A protein surface rich in lysine and arginine poses an awkward chemical problem. Its charged side chains are flexible and already comfortable in water, so a binder has to offer them something better than solvent does. This site on acylphosphatase from Neoptera combined such residues with loops of exposed backbone and a few nonpolar side chains.

The target sequence: MSLKLLSVDFEIHGKVQGVYFRKHTQEQGNQLGVRGWCMNTTRGTVIGNLQGTPDKILKMKNWLSTKGSPKSKITKAYFSNEQSISEYTQNEFIIKK

The starting design, a helical minibinder of 85 residues: DLKFSKEELEERKEDAKEMLELVKQGKISKEDVDEEYLDNAEYFKDILKKLIKNSSGKDRKIFKKIYKFVENGNFEEILEVAKNQ

Structure prediction before any mutation:
Amino acid sequence: MSLKLLSVDFEIHGKVQGVYFRKHTQEQGNQLGVRGWCMNTTRGTVIGNLQGTPDKILKMKNWLSTKGSPKSKITKAYFSNEQSISEYTQNEFIIKK
Amino acid sequence: DLKFSKEELEERKEDAKEMLELVKQGKISKEDVDEEYLDNAEYFKDILKKLIKNSSGKDRKIFKKIYKFVENGNFEEILEVAKNQ
């Protein structure tokens, strides 16, 4: 059985800025072993990228779609550009500025 | 989207008061507040303008101070209003 890594982009809509969503996303990624990044957009959404094994990516997608930070209210989660990668390009999950 | 429902505005009022309480208790840092409010300052200025318009008395004074913080990045505005909460 070969180990597979995936990369997937995301954009999360709703009440997701000003509610520590990025900080909680970083904590969740690091706890699950999902690497990548997230950042705020000028339009009030949070975007980013996830890297990890398929099972960890699935867990992270579920968290981003349904849970988020305690004060967040997620209305829609978009995932795109899912692809296999040969190696990680990030060391951890970071918040980009 | 610059339109905020009455429900979201009420939630944002509660969020702002909770932020102040957490700062007062030392449970969140200056860095945490800077990241959450200053990264998209224009977005939060719009929210705070609406909170100011739809509040009075002590609440309005609180939101004006937070608005000032979002404008100038001076955390002293937050510390001052958190102390008086």
């Amino acid at each position: 059985m070969s180990l597979k890594l995936l990369s997937v982009d995301f954009e999360i809509h709703g009440k997701v800025q000003g509610v520590y969503f990025r900080k909680h996303t970083q904590e969740q990624g690091n706890q699950l072993g999902v690497r990548g990044w997230c950042m705020n957009t000028t339009r009030g959404t949070v975007i980013g990228n996830l890297q990890g094994t398929p099972d960890k990516i699935l867990k992270m997608k579920n968290w981003l779609s349904t849970k988020g930070s305690p004060k967040s209210k997620i209305t829609k989660a978009y995932f795109s550009n899912e692809q296999s990668i040969s190696e990680y390009t990030q060391n951890e999950f970071i918040i980009k500025k | 989207d610059l339109k905020f429902s009455k429900e979201e505005l009420e939630e944002r009022k509660e969020d702002a008061k909770e932020m102040l309480e957490l700062v007062k208790q030392g449970k969140i840092s200056k860095e945490d507040v800077d990241e959450e409010y200053l990264d998209n300052a224009e977005y939060f200025k719009d929210i705070l303008k609406k909170l100011i318009k739809n509040s009075s008395g002590k609440d309005r004074k609180i939101f004006k101070k937070i608005y000032k913080f979002v404008e100038n990045g001076n955390f002293e505005e937050i510390l001052e209003v958190a102390k008086n909460q």

A script chose the edits, and each mutant was compared with the best design so far, called the reference. All structures and effects on binding were computed, and none was tested by experiment.

The first mutant put tyrosine in place of Asp15, which formed salt bridges from the binder's first helix to target Lys15 and Lys71. Predicted affinity was far lower than for the starting design. The mutant could not be placed reliably on the target, plausibly because a bulky, neutral ring was no substitute for a carboxylate between lysines.

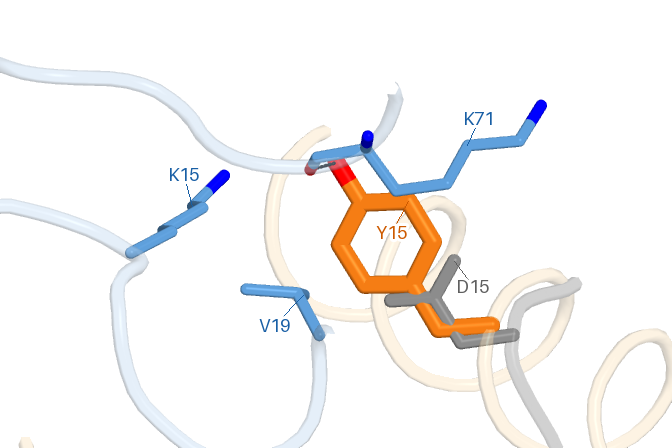
Tyrosine in place of binder Asp15 near target Lys15, Val19 and Lys71, with the old side chain gray, the new one orange and target residues blue. Each close-up shows one of several predicted models, with close polar atoms joined by dashes; the text follows the consensus of the predictions, so the two can differ.

In the binder's third helix, alanine went in place of Phe44, whose ring rested against target Gln17 and Gly18. This mutant scored far below the reference. Alanine made no lasting contact, and binder Glu7 lost its salt bridge to target Lys73. A methyl group was probably too small to cover the loop, and new packing elsewhere did not appear to compensate.

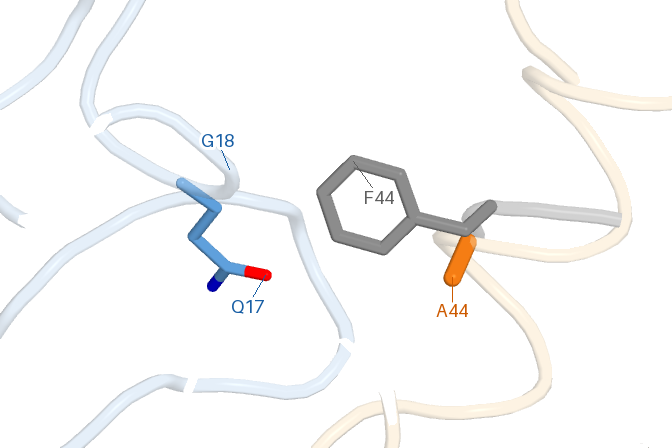
Alanine in place of binder Phe44, beside target Gln17 and Gly18.

Next door, isoleucine was tried in place of Tyr43, which lay against target Gly44. The predicted effect was negative. Isoleucine only grazed target Gln17 and the stretch from Thr41 to Gly44, and the binder's Glu7 bridge again disappeared. The shorter, branched side chain may have lacked the reach of a ring.

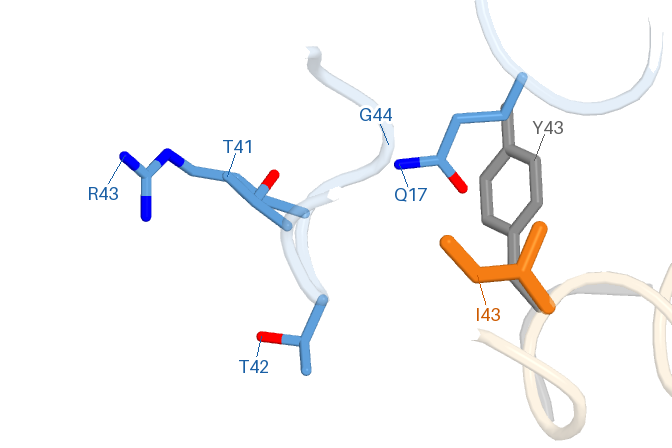
Isoleucine in place of binder Tyr43, with target Gln17 and Thr41 through Gly44.

The loop between the binder's second and third helices received glycine in place of Asn40. That asparagine had hydrogen-bonded to target Gln17 and the Thr41 backbone while touching Thr42. The mutant came out ahead in the prediction and became the reference. The glycine backbone bonded to the target's own Asn40, binder Glu36 gained a backbone hydrogen bond to target Arg22, and binder Tyr37 settled against target Gly18 and bonded to its backbone. Glycine's small size and flexibility probably let the neighboring helix seat better, outweighing the loss of the binder's Glu7 bridge and of Phe44's contact with target Gln17.

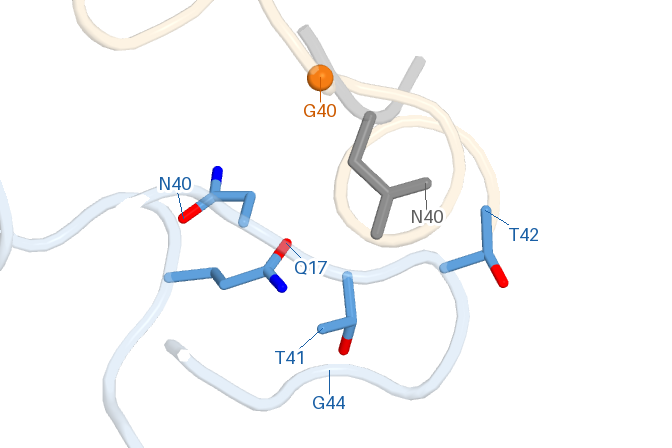
Glycine in place of binder Asn40, among target Gln17, Asn40, Thr41 and Thr42.

With Gly40 carried forward, the next edit was aspartate in place of Glu36 in the second helix. The glutamate hydrogen-bonded to the target backbone at Gly18, Val19 and Tyr20, lay against that loop, and held Arg22 by a salt bridge and a backbone hydrogen bond. The change was computed to be strongly unfavorable. Aspartate kept the salt bridge but lost the hydrogen bonds to Gly18 and Arg22, and binder Tyr37 came away from the loop. Since the charge was unchanged, shorter reach was the likely cause.

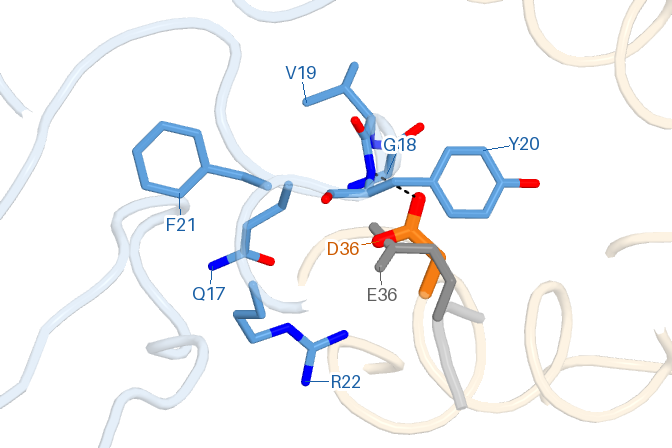
Aspartate in place of binder Glu36, alongside target Gln17 through Arg22.

Back on the first helix, leucine went in place of Glu11, a salt-bridge partner of target Lys15 and Lys73. Predicted affinity was lower. Leucine hardly met either lysine, and presumably offered little in exchange for the missing charge.

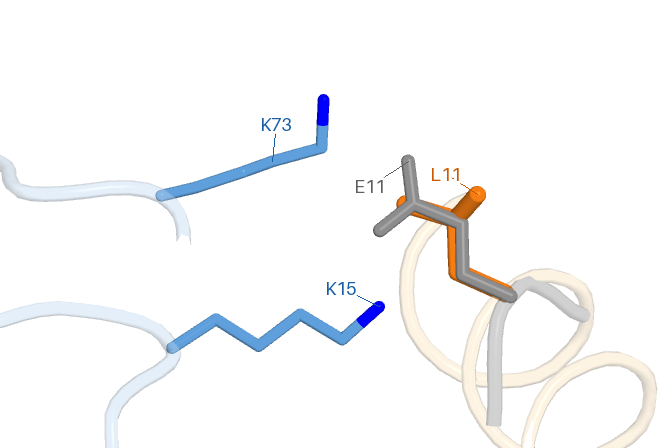
Leucine in place of binder Glu11, near target Lys15 and Lys73.

Another loop edit put valine in place of Asp39, which had a salt bridge and a backbone hydrogen bond to target Arg22 and leaned on Lys97. This mutant scored above the reference and replaced it. Valine gave up the salt bridge but kept the other contacts, while new packing joined binder Asp32 to target Lys23, binder Glu35 to target Ile95, and binder Tyr43 to target Thr42. A closer fit across the site may have been worth more than that charge pair.

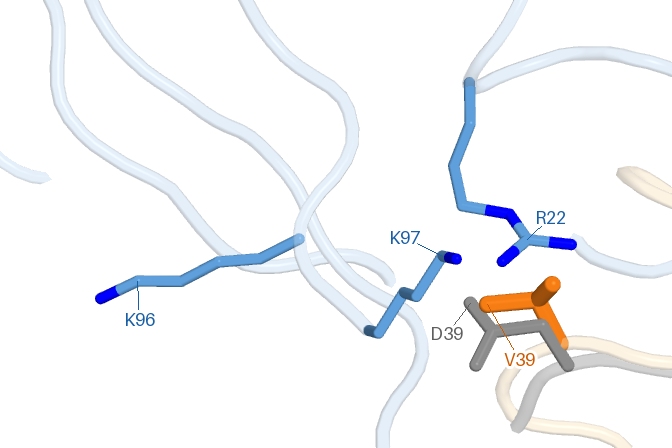
Valine in place of binder Asp39, with target Arg22, Lys96 and Lys97.

The reference, now carrying Val39 and Gly40, next received serine in place of Asp15, the partner of target Lys15 and Lys71. It came out far behind in the prediction. Serine only brushed Lys15, and binder Tyr37 and Glu42 lost packing against target Gly18 and Thr42, respectively. With a small side chain faring badly as tyrosine had, lost charge looked a better explanation than bulk.

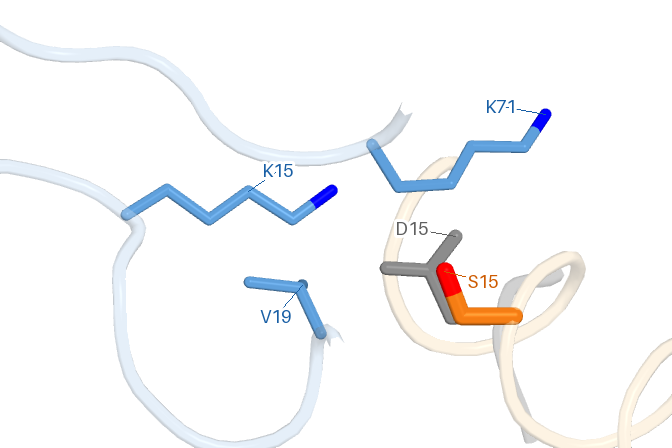
Serine in place of binder Asp15, near target Lys15, Val19 and Lys71.

Glutamine was then tried in place of Glu42, a third-helix residue touching target Thr42. Predicted affinity was essentially unchanged, and the reference stayed. Glutamine made the same contact, suggesting that charge mattered little here.

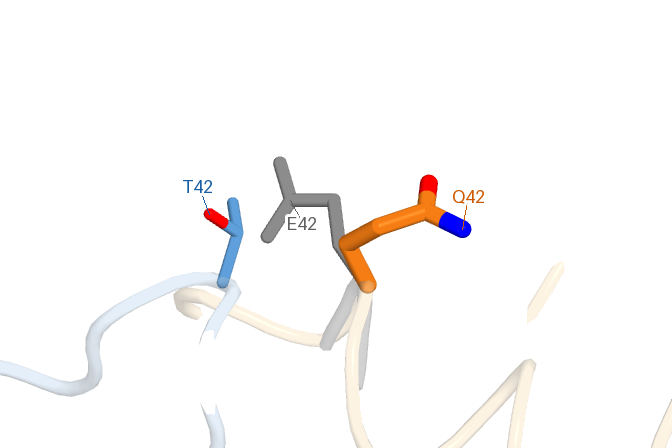
Glutamine in place of binder Glu42, beside target Thr42.

The following mutant had glutamine in place of Tyr37, which reached from the second helix to lie against target Gly18 and Tyr20 and bond to the Gly18 backbone. The predicted effect was strongly negative. No dependable binding arrangement emerged. Glutamine can form hydrogen bonds, but it probably could not reproduce the ring's reach and flat surface.

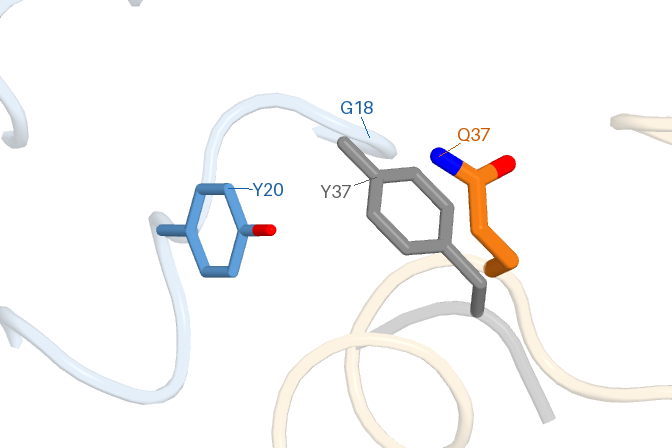
Glutamine in place of binder Tyr37, with target Gly18 and Tyr20.

Phenylalanine went in place of Glu36, the residue holding target Arg22 and the backbone from Gly18 to Tyr20. This mutant scored far below the reference, and its position on the target was uncertain. A nonpolar ring would likely have crowded the loop while leaving its backbone without a hydrogen-bond partner.

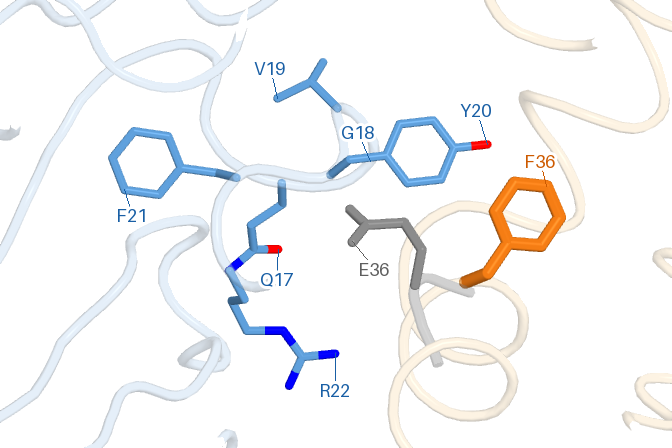
Phenylalanine in place of binder Glu36, alongside target Gln17 through Arg22.

One position earlier, phenylalanine was put in place of Glu35, which touched target Ile95 and bonded through its backbone to Arg22. Predicted affinity was much lower. Modeling gave no trustworthy complex, so there were no new contacts to explain why.

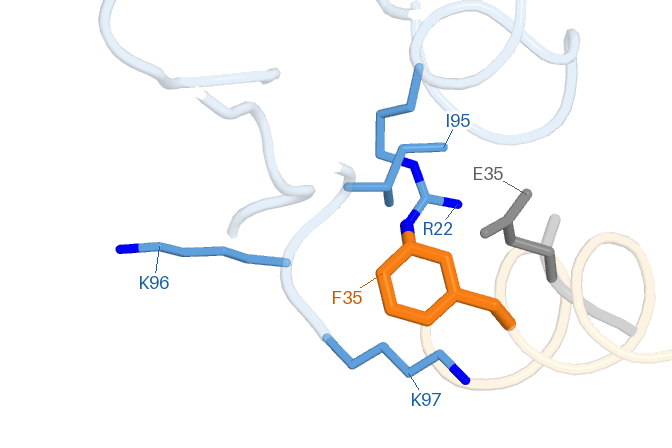
Phenylalanine in place of binder Glu35, near target Arg22 and Ile95 through Lys97.

Leucine in place of Glu11 came up again, now with Val39 present and the glutamate still bridging target Lys15 and Lys73. This time the edit was computed to be strongly unfavorable. Leucine again made only glancing contact, pointing to lost charge pairing, although the contacts did not explain the larger penalty.

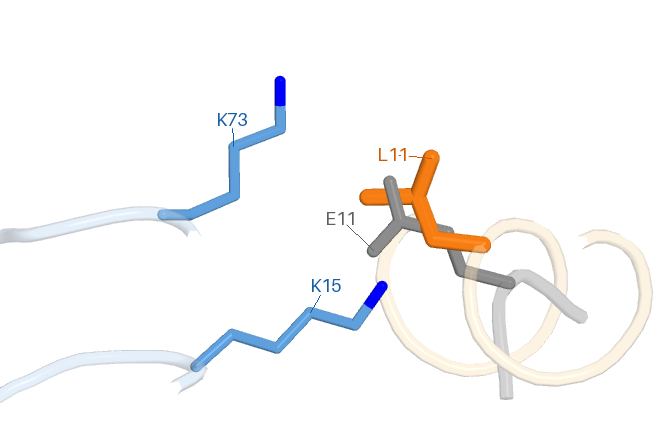
Leucine in place of binder Glu11, beside target Lys15 and Lys73.

Isoleucine went in place of Glu35, the neighbor of target Arg22 and Ile95. The prediction put this mutant far behind. Isoleucine found no stable contact, and although binder Glu11 gained packing against target Lys15, binder Tyr43 and Phe44 slipped off target Thr42 and Gly18, respectively. Together with the phenylalanine result, this hinted that the position preferred a flexible, polar side chain despite its nonpolar neighbor.

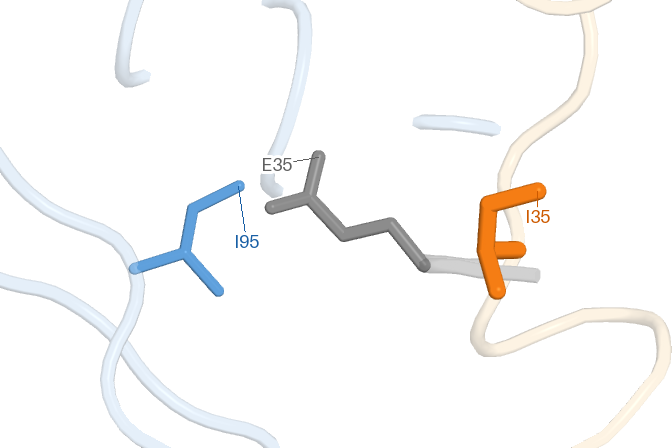
Isoleucine in place of binder Glu35, with target Ile95.

Aspartate in place of Glu36 was also repeated with Val39 present, where the glutamate still engaged target Gly18 to Tyr20 and Arg22. Predicted affinity was again far lower. Aspartate kept its hydrogen bonds to Val19 and Tyr20 but lost the one to Gly18 and its whole hold on Arg22. Binder Tyr37 also left target Gly18, and binder Asp15 parted from target Lys71. The shortening seemed to disturb the fit well beyond its own position.

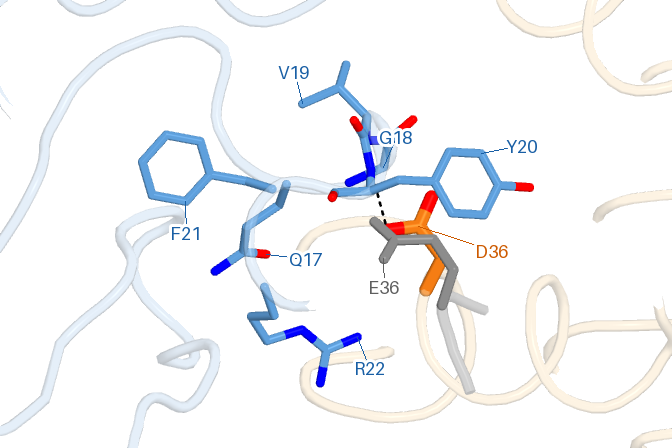
Aspartate in place of binder Glu36, with target Gly18, Val19, Tyr20 and Arg22.

Leucine was tried in place of Asp15, which still paired with target Lys15 and Lys71. The predicted effect was large and negative, and no reliable bound structure was found. Leucine resembles aspartate in its branching but carries no charge, which strengthened the inference that these lysines needed an acid.

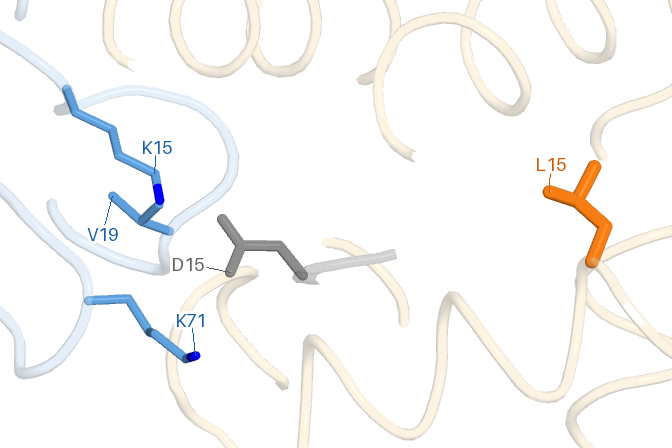
Leucine in place of binder Asp15, overlaid on the reference's pose near target Lys15, Val19 and Lys71.

The best design overall carried valine in place of Asp39 and glycine in place of Asn40. Its predicted affinity was far higher than that of the starting design, and its interface was modeled with confidence.

Its sequence: DLKFSKEELEERKEDAKEMLELVKQGKISKEDVDEEYLVGAEYFKDILKKLIKNSSGKDRKIFKKIYKFVENGNFEEILEVAKNQ

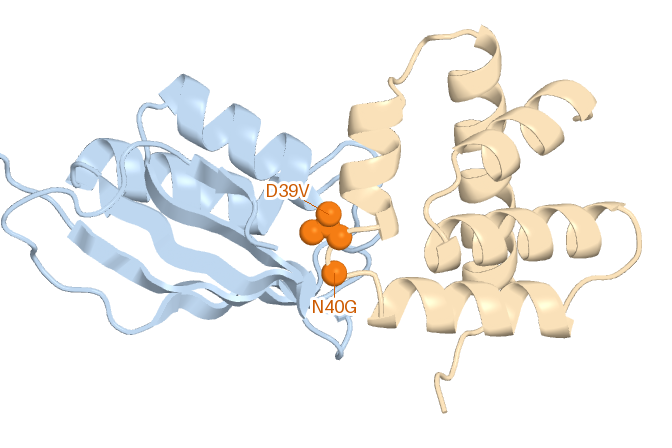
The final complex, with the target pale blue, the binder pale orange and side chains that differ from the start as orange spheres.

The predictions favored a binder with acids in particular places. On the first helix, Glu11 and Asp15 paired with target Lys15, Lys71 and Lys73, and every neutral replacement tried was unfavorable. On the second, position 36 called for the full length of glutamate to engage both Arg22 and the backbone from Gly18 to Tyr20 on the target. Binder position 35 also did better with glutamate than with either hydrophobic substitute.

Around those acids, the predictions preferred aromatic rings at binder Tyr37, Tyr43 and Phe44, lying against the target near Gly18 and Gly44. The binder's loop was best served by valine at 39 and glycine at 40, even at the cost of some polar contacts, while position 42 accepted an acid or an amide. The edits to avoid were those that neutralized the lysines' partners at 11 and 15, shortened Glu36, made 35 or 36 hydrophobic, or traded the rings for smaller side chains.